Mutating a nanobody against a DUF1450 protein

The target is a DUF1450 domain-containing protein from Bacillota.

Target sequence: MKKIKVCKRCSNLDVDKIKIYGKELNYKVKVGCIGKCSRSCPELTDKFVGRLDKQFIICDSQEEFLKQMYELK

Starting nanobody sequence: QLQLVESGGGLVQAGGSMRLSCAASGSLDDYAMGWHRQAPGKQRELVAAISDRVIWYDDSVKGRFTISRDNTKNTVYLQMNSLKVEDTAVYYCARIGLTPTGQDYWGQGTQVTVSS

This is the structural model for those sequences.
């Protein structure tokens, strides 16, 4: 089972949608610290970010992030 | 255009029960349906979700709330038991797209007020 971790403060993602969408794709969804965010890397302020297993994913939109989840499932 | 209409809200005493309904103008097949709530001064939060593959509950309502659906009536339900004052909120039904480009649709909400 693949894992996804997103941050309610820093990911810029709709976390509730990630919970539903991730569970539908058979991900284990966790909400918490993702190890890198806009607080430590200001370049990420407008990016949509999360951690899929050990891979840190950076996207320009939530749609792109959802596509990565679909492709990497 | 898909429309979602919530009903069944109102005033109930703590410890009581209430059932919300959400009637959709289109099919629920191949989608997730969610119940969300927003208390005054708080962010909207997912309470429960249901699809063909998944039933999910927030920890705060697990064991007390039950989501179900009737695809022949294009309707989703939220049975709420053992209600607490903290459950007071506007409850929204949503149809959640399950593809990266899928659009989400929201109802207008129904007020649930739990009095002590």
């Amino acid at each position: 089972m693949k894992k996804i971790k997103v941050c309610k403060r820093c990911s810029n993602l709709d976390v509730d949608k990630i919970k539903i969408y991730g569970k539908e794709l058979n991900y284990k969804v966790k909400v918490g610290c993702i190890g890198k965010c806009s607080r430590s890397c200001p370049e990420l302020t407008d990016k949509f970010v999360g951690r899929l297993d050990k891979q840190f994913i950076i996207c320009d939109s939530q749609e792109e992030f959802l596509k990565q989840m679909y492709e990497l499932k | 255009q898909l429309q979602l209409v919530e009903s069944g809200g109102g005033l109930v005493q703590a410890g009581g029960s209430m059932r919300l309904s959400c009637a959709a103008s289109g099919s629920l097949d191949d989608y997730a349906m969610g119940w969300h709530r927003q208390a005054p001064g708080k962010q909207r939060e997912l309470v429960a979700a249901i699809s063909d593959r998944v039933i999910w509950y927030d920890d705060s309502v697990k064991g007390r709330f039950t989501i179900s659906r009737d695809n022949t009536k294009n309707t989703v339900y939220l049975q709420m038991n053992s209600l607490k004052v903290e459950d007071t909120a506007v409850y929204y039904c949503a149809r959640i797209g399950l593809t990266p480009t899928g659009q989400d649709y929201w109802g207008q909400g129904t007020q649930v007020t739990v009095s002590s």

All structures and binding changes here are computed predictions, not measurements.

The first variant carries L98R and is predicted to bind far worse than the starting design, our initial baseline. In the binder's CDR3 loop, Leu98 rests against the target's Glu24. Arginine could in principle pair with that glutamate, but no reliable complex emerges, suggesting that the spot suits a compact hydrophobic side chain better than a long, charged one.

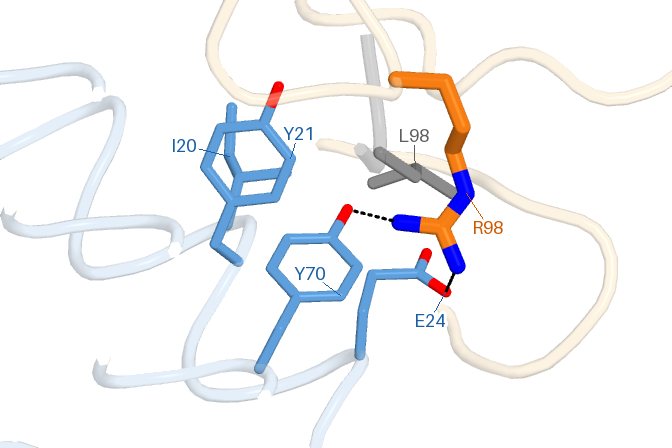
L98R beside target Ile20, Tyr21, Glu24 and Tyr70, with the old side chain gray, the new one orange and target residues blue. Only one of the repeated predictions is pictured each time, with dashes for its possible hydrogen bonds; the text follows the consensus of the predictions, so the two can differ.

R53T with I96Y is predicted to reduce affinity sharply compared with the baseline. In the binder, Arg53 of CDR2 hydrogen-bonds to the backbone of target Glu24, while Ile96 of CDR3 lies against target Lys17 and Ile20. The double mutant cannot be placed with confidence, and either change could be responsible.

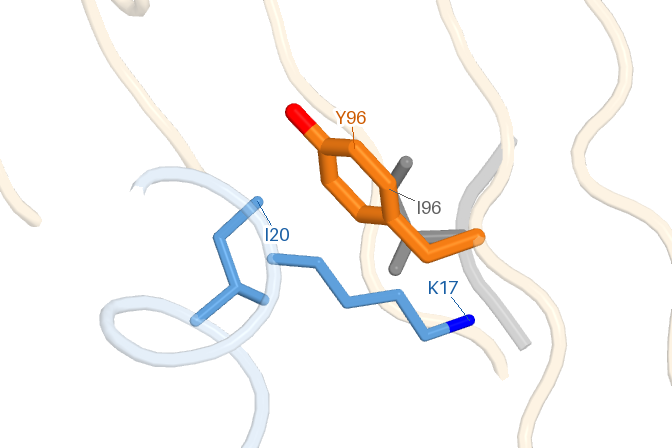
I96Y laid onto the earlier design's pose, with target Lys17 and Ile20.

The A49W, V54W and L98A variant is modelled as engaging the target much less strongly than the baseline. The original residues touch target Ile20, Lys23 and Glu24, respectively. Two tryptophans may crowd CDR2 while alanine strips packing from CDR3, though there is no dependable structure to check this against.

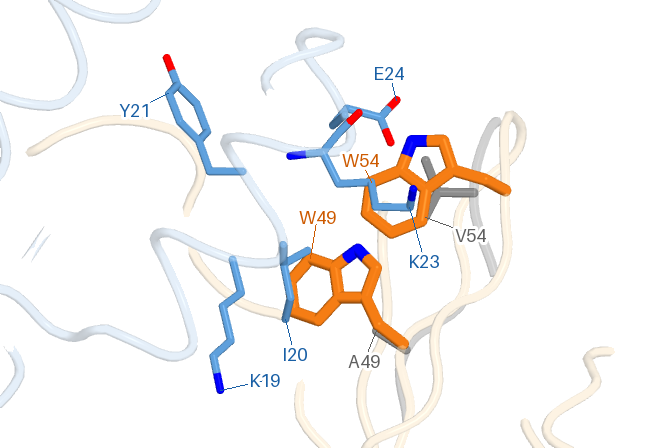
V54W and A49W on the earlier pose, with target Lys19, Ile20, Tyr21, Lys23 and Glu24.

The S51A, W56R and D104R mutant looks like a big step backward in predicted binding. In the baseline, Ser51 hydrogen-bonds to target Glu24, Trp56 lies along target Lys19 and Lys23, and Asp104 forms a salt bridge with target Lys17. The variant finds no clear binding mode, plausibly because it removes a hydroxyl and brings positive charges toward those lysines.

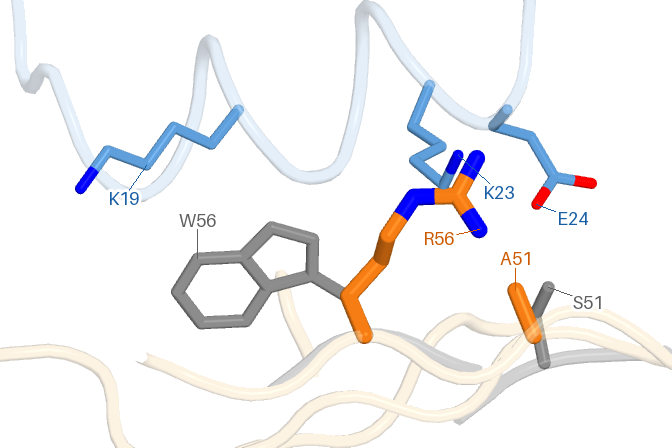
W56R and S51A on the earlier pose, with target Lys19, Lys23 and Glu24.

After G97A, predicted affinity is higher, and this variant becomes the baseline. Binder residue 97, in CDR3, makes a backbone hydrogen bond to target Lys17 both before and after, so the contacts do not explain the gain. Alanine allows fewer backbone conformations than glycine and may steady the loop.

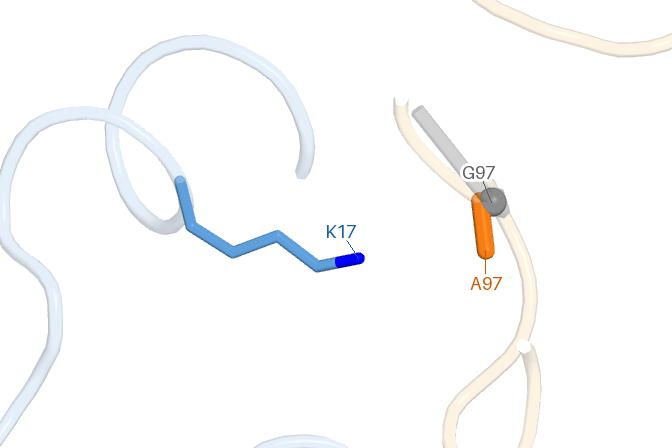
G97A beside target Lys17.

Next the binder carries D29S, D30G and I96Y, and it outperforms the baseline in computed binding. All three mutations are carried forward. Positions 29 and 30, in CDR1, make no lasting target contact in either form. Tyr96 keeps isoleucine's contacts with target Lys17 and Ile20 and also reaches Tyr21. Nearby, binder Leu98 gains packing against Tyr21 and backbone hydrogen bonds to target Tyr21 and Tyr70, while Ala97 loses its bond to Lys17.

The aromatic ring may help seat CDR3 against the target helix, although the CDR1 changes could contribute too. Since tyrosine is tolerated here, the earlier loss with R53T and I96Y may reflect the missing arginine or the different background.

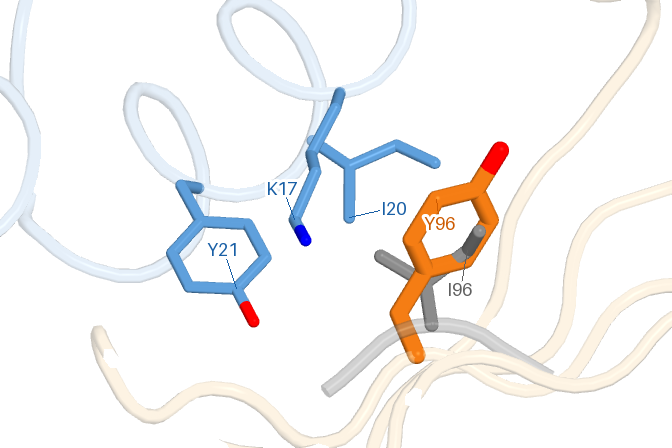
I96Y with target Lys17, Ile20 and Tyr21.

A32W is predicted to cut affinity steeply relative to the new baseline. Ala32, in the binder's CDR1, only grazes target Ile20. Tryptophan might seem a way to extend that contact, but it yields no trustworthy complex, so the space is probably too small for its rings.

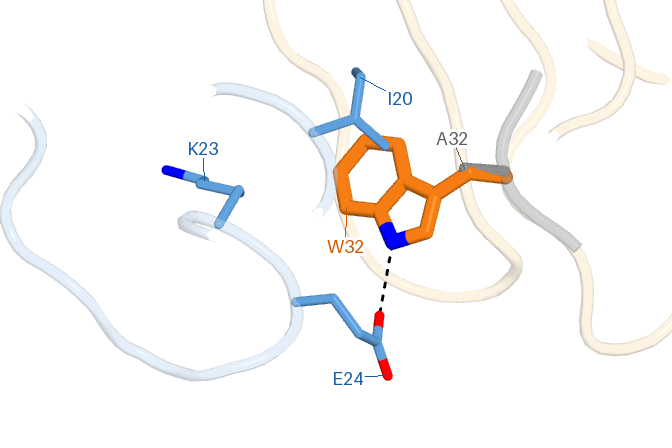
A32W with target Ile20, Lys23 and Glu24.

The A49Y, L98R and T101H variant is expected to engage the target far more weakly than the baseline. Binder Ala49 normally meets target Ile20, Leu98 sits against Tyr21 and Glu24, and Thr101 touches Glu63. With all three replaced, the binding geometry is uncertain. L98R was damaging alone and may be enough to explain this.

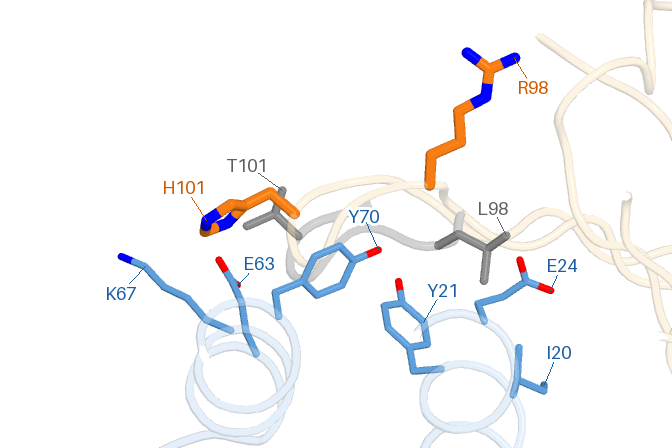
L98R and T101H with target Ile20, Tyr21, Glu24, Glu63, Lys67 and Tyr70.

The V54K, L98F and T99N mutant looks like a major setback in the predictions. Some contacts are new: binder Lys54 hydrogen-bonds to target Asn26, and Phe98 reaches target Ile20. However, the backbone hydrogen bonds from position 98 to target Tyr70 and from 99 to target Tyr21 disappear. Binder Tyr96 also leaves Tyr21, and Pro100 leaves Tyr70. The fit around these target tyrosines seems to matter more than the additions.

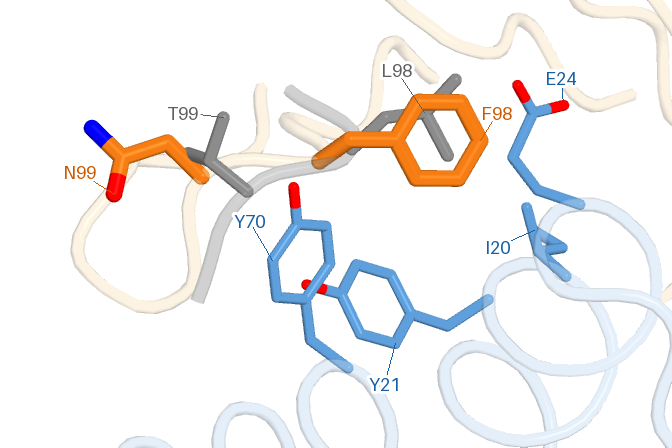
L98F and T99N with target Ile20, Tyr21, Glu24 and Tyr70.

After V54I, computed affinity is about the same, and the baseline keeps valine. Either side chain at this CDR2 position leans on target Lys23, so the extra carbon appears to fit without adding anything useful.

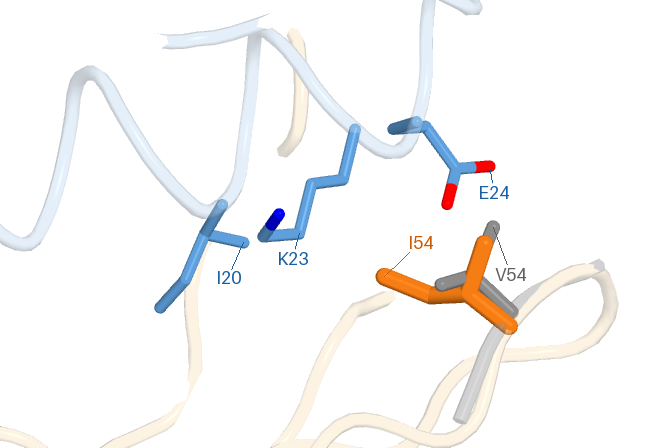
V54I with target Ile20, Lys23 and Glu24.

A binder carrying Y96T, L98G and P100K falls far short of the baseline in predicted binding. The first two mutations remove much of the surface CDR3 presents to the target helix from Lys17 to Glu24. The third swaps a proline nestled against target Leu66, Lys67 and Tyr70 for a flexible, positive residue. No convincing complex results, perhaps because packing and loop rigidity go together.

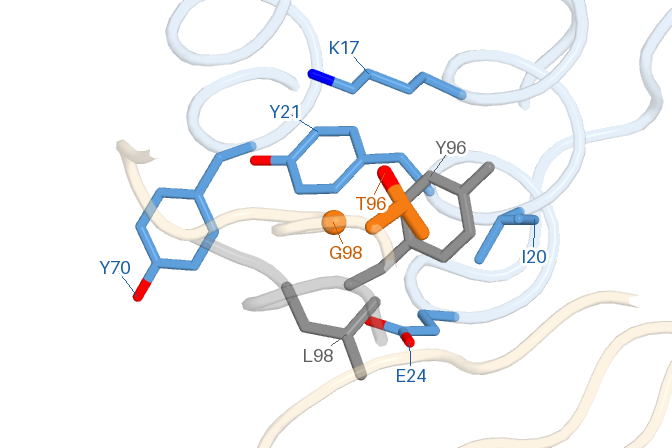
L98G and Y96T with target Lys17, Ile20, Tyr21, Glu24 and Tyr70.

T101P, compared with the baseline, is predicted to reduce affinity greatly. Binder Thr101 touches target Glu63, whereas proline meets Tyr21, Leu66 and Tyr70. Its neighbours pick up some packing too, but binder Ala49 loses target Ile20, Tyr96 loses Tyr21, and Leu98 loses its backbone bond to Tyr70. Proline's constrained backbone may reshape the loop at the expense of the wider fit.

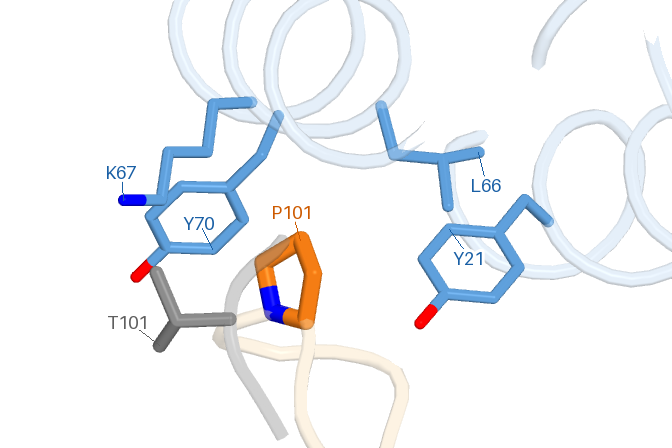
T101P with the old binder laid onto the new pose, beside target Tyr21, Leu66, Lys67 and Tyr70.

The S51D, L98W and D104N variant engages the target much less strongly than the baseline in the model, with no well-defined placement. Each change has a plausible cost. Aspartate puts a negative charge where serine bonded to target Glu24, tryptophan may overfill leucine's place by target Tyr21, and neutral asparagine cannot keep the salt bridge to target Lys17.

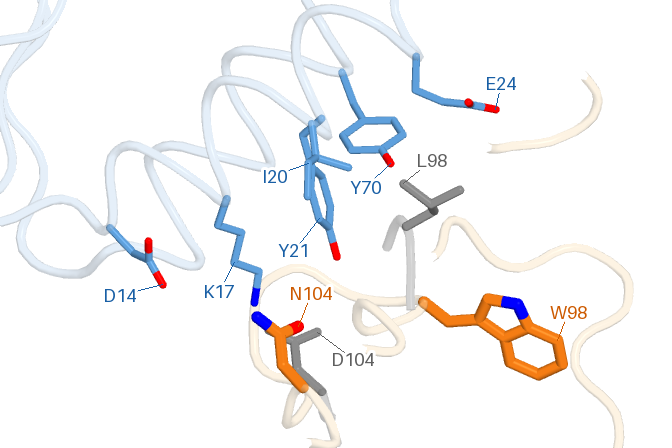
L98W and D104N on the earlier pose, with target Asp14, Lys17, Ile20, Tyr21, Glu24 and Tyr70.

The S51Y and W56E mutant looks like a long step backward for modelled affinity, and its contacts cannot be assigned reliably. Tyrosine is probably too long to reproduce serine's hydrogen bond to target Glu24. Glutamate complements the charge of target Lys23, but lacks the broad ring that binder Trp56 lays against it.

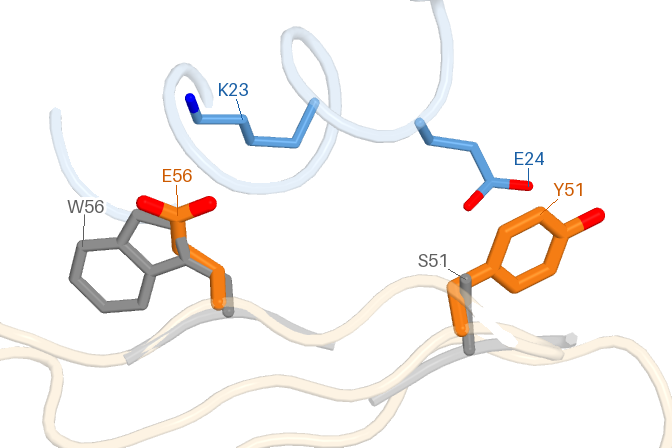
W56E and S51Y on the earlier pose, with target Lys23 and Glu24.

After W56I, A97G and T99G, predicted affinity is far lower than the baseline's. Binder Ile56 still touches target Lys23 and adds Ile20, and Gly97 regains the backbone bond to target Lys17. But Gly99 now only brushes target Tyr21 instead of bonding to it, Tyr96 loses Lys17 and Tyr21, and Leu98 loses its bond to target Tyr70. Two extra glycines may leave CDR3 too loose.

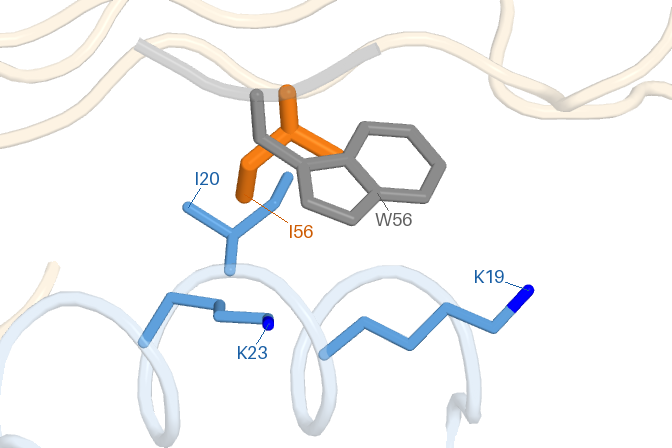
W56I with target Lys19, Ile20 and Lys23.

With S51R, R53I and Y96G, the binder badly underperforms the baseline in computed binding. Ser51 and Arg53 both hydrogen-bond to target Glu24, while Tyr96 spans target Lys17, Ile20 and Tyr21. Disturbing CDR2 and CDR3 together likely explains why no credible arrangement is found, though the individual costs cannot be separated.

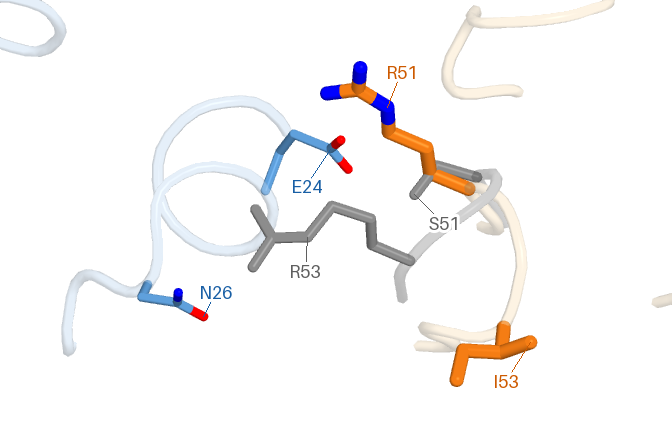
R53I and S51R on the earlier pose, with target Glu24 and Asn26.

V54T with D58E is predicted to enhance affinity, and both mutations join the baseline. Threonine has nearly valine's shape, so binder Thr54 stays against target Lys23 while adding a hydrogen bond to Glu24. Binder Trp56 also picks up contact with target Lys19. Position 58 has no persistent target contact before or after, which makes the new hydroxyl an appealing explanation, but neither mutation is tested alone.

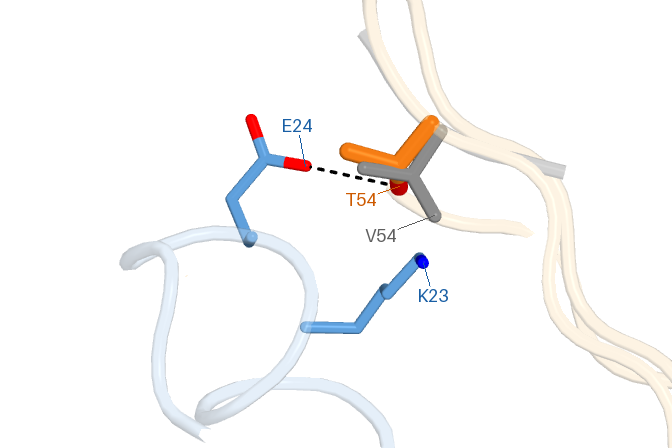
V54T with target Lys23 and Glu24.

The A49G variant is predicted to engage the target far less strongly than this baseline. Without its methyl group, binder residue 49 scarcely reaches target Ile20, and the bond from Thr54 to target Glu24 also vanishes. That small hydrophobic contact may help position the rest of CDR2.

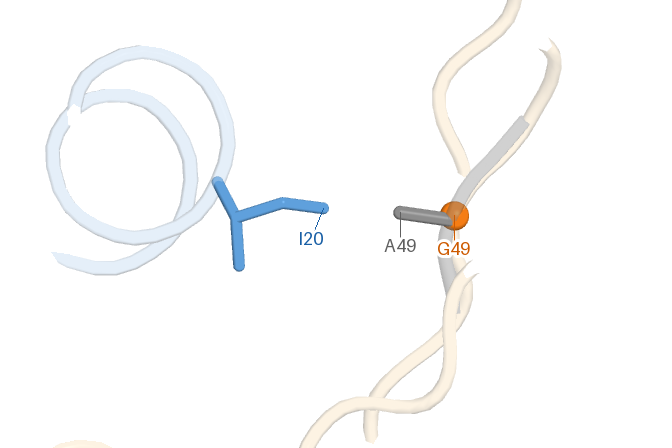
A49G beside target Ile20.

The W56D mutant looks like a step backward in predicted binding. Aspartate still touches target Lys23 but gives up Lys19, and forms a salt bridge with neither. Binder Thr54 also loses its bond to target Glu24, and Thr101 its contact with Glu63. The lysines' long hydrocarbon stems seem better served by an aromatic face than by a short acid.

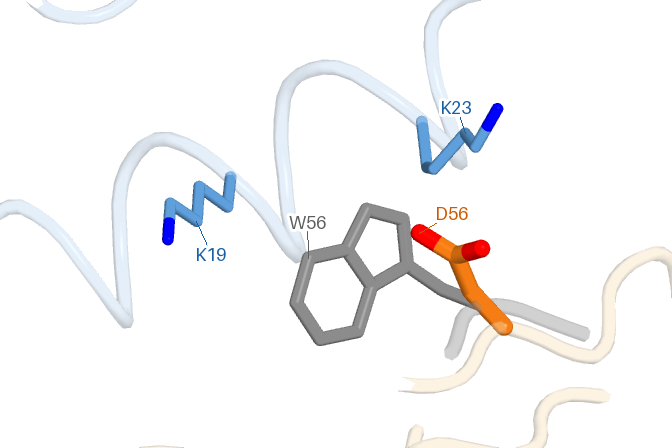
W56D with target Lys19 and Lys23.

The best design overall is the V54T and D58E variant, which also carries D29S, D30G, I96Y and G97A. It is predicted to bind far better than the start, and its interface is modelled with confidence.

Final sequence: QLQLVESGGGLVQAGGSMRLSCAASGSLSGYAMGWHRQAPGKQRELVAAISDRTIWYEDSVKGRFTISRDNTKNTVYLQMNSLKVEDTAVYYCARYALTPTGQDYWGQGTQVTVSS

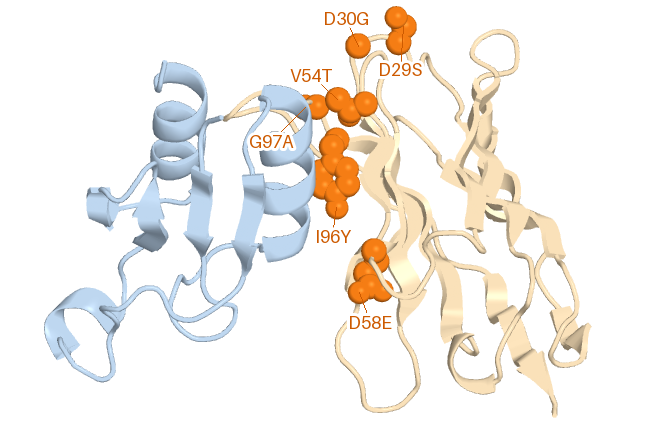
The final complex, with the target pale blue, the binder pale orange and side chains that differ from the start as orange spheres.

The predictions favor a binder that covers the target helix from Asp16 to Glu24. Framework residues His36 and Leu46 meet target Asp16, and small Ala49 fits against Ile20. Target Glu24 is best matched by polar partners, with hydrogen bonds from Ser51 and Thr54 and a salt bridge from Arg53. The target's lysines take two treatments: the broad ring of Trp56 for Lys19 and Lys23, and the negative charge of Asp104 for Lys17.

In CDR3, the favored pattern is aromatic Tyr96, alanine over glycine at 97, and a medium-sized hydrophobic Leu98. The backbone at 98 and 99 bonds to the target's tyrosines, while Pro100 and Thr101 cover the target's helical stretch from Glu63 to Tyr70.

Single mutations argue against tryptophan at binder position 32, glycine at 49, aspartate at 56, arginine at 98 and proline at 101. Combined mutations suggest, less firmly, avoiding bulk at 49 and 51 and extra glycines in CDR3. Above all, new contacts do not pay in these predictions when they come with a loosened hold on target Tyr21 and Tyr70.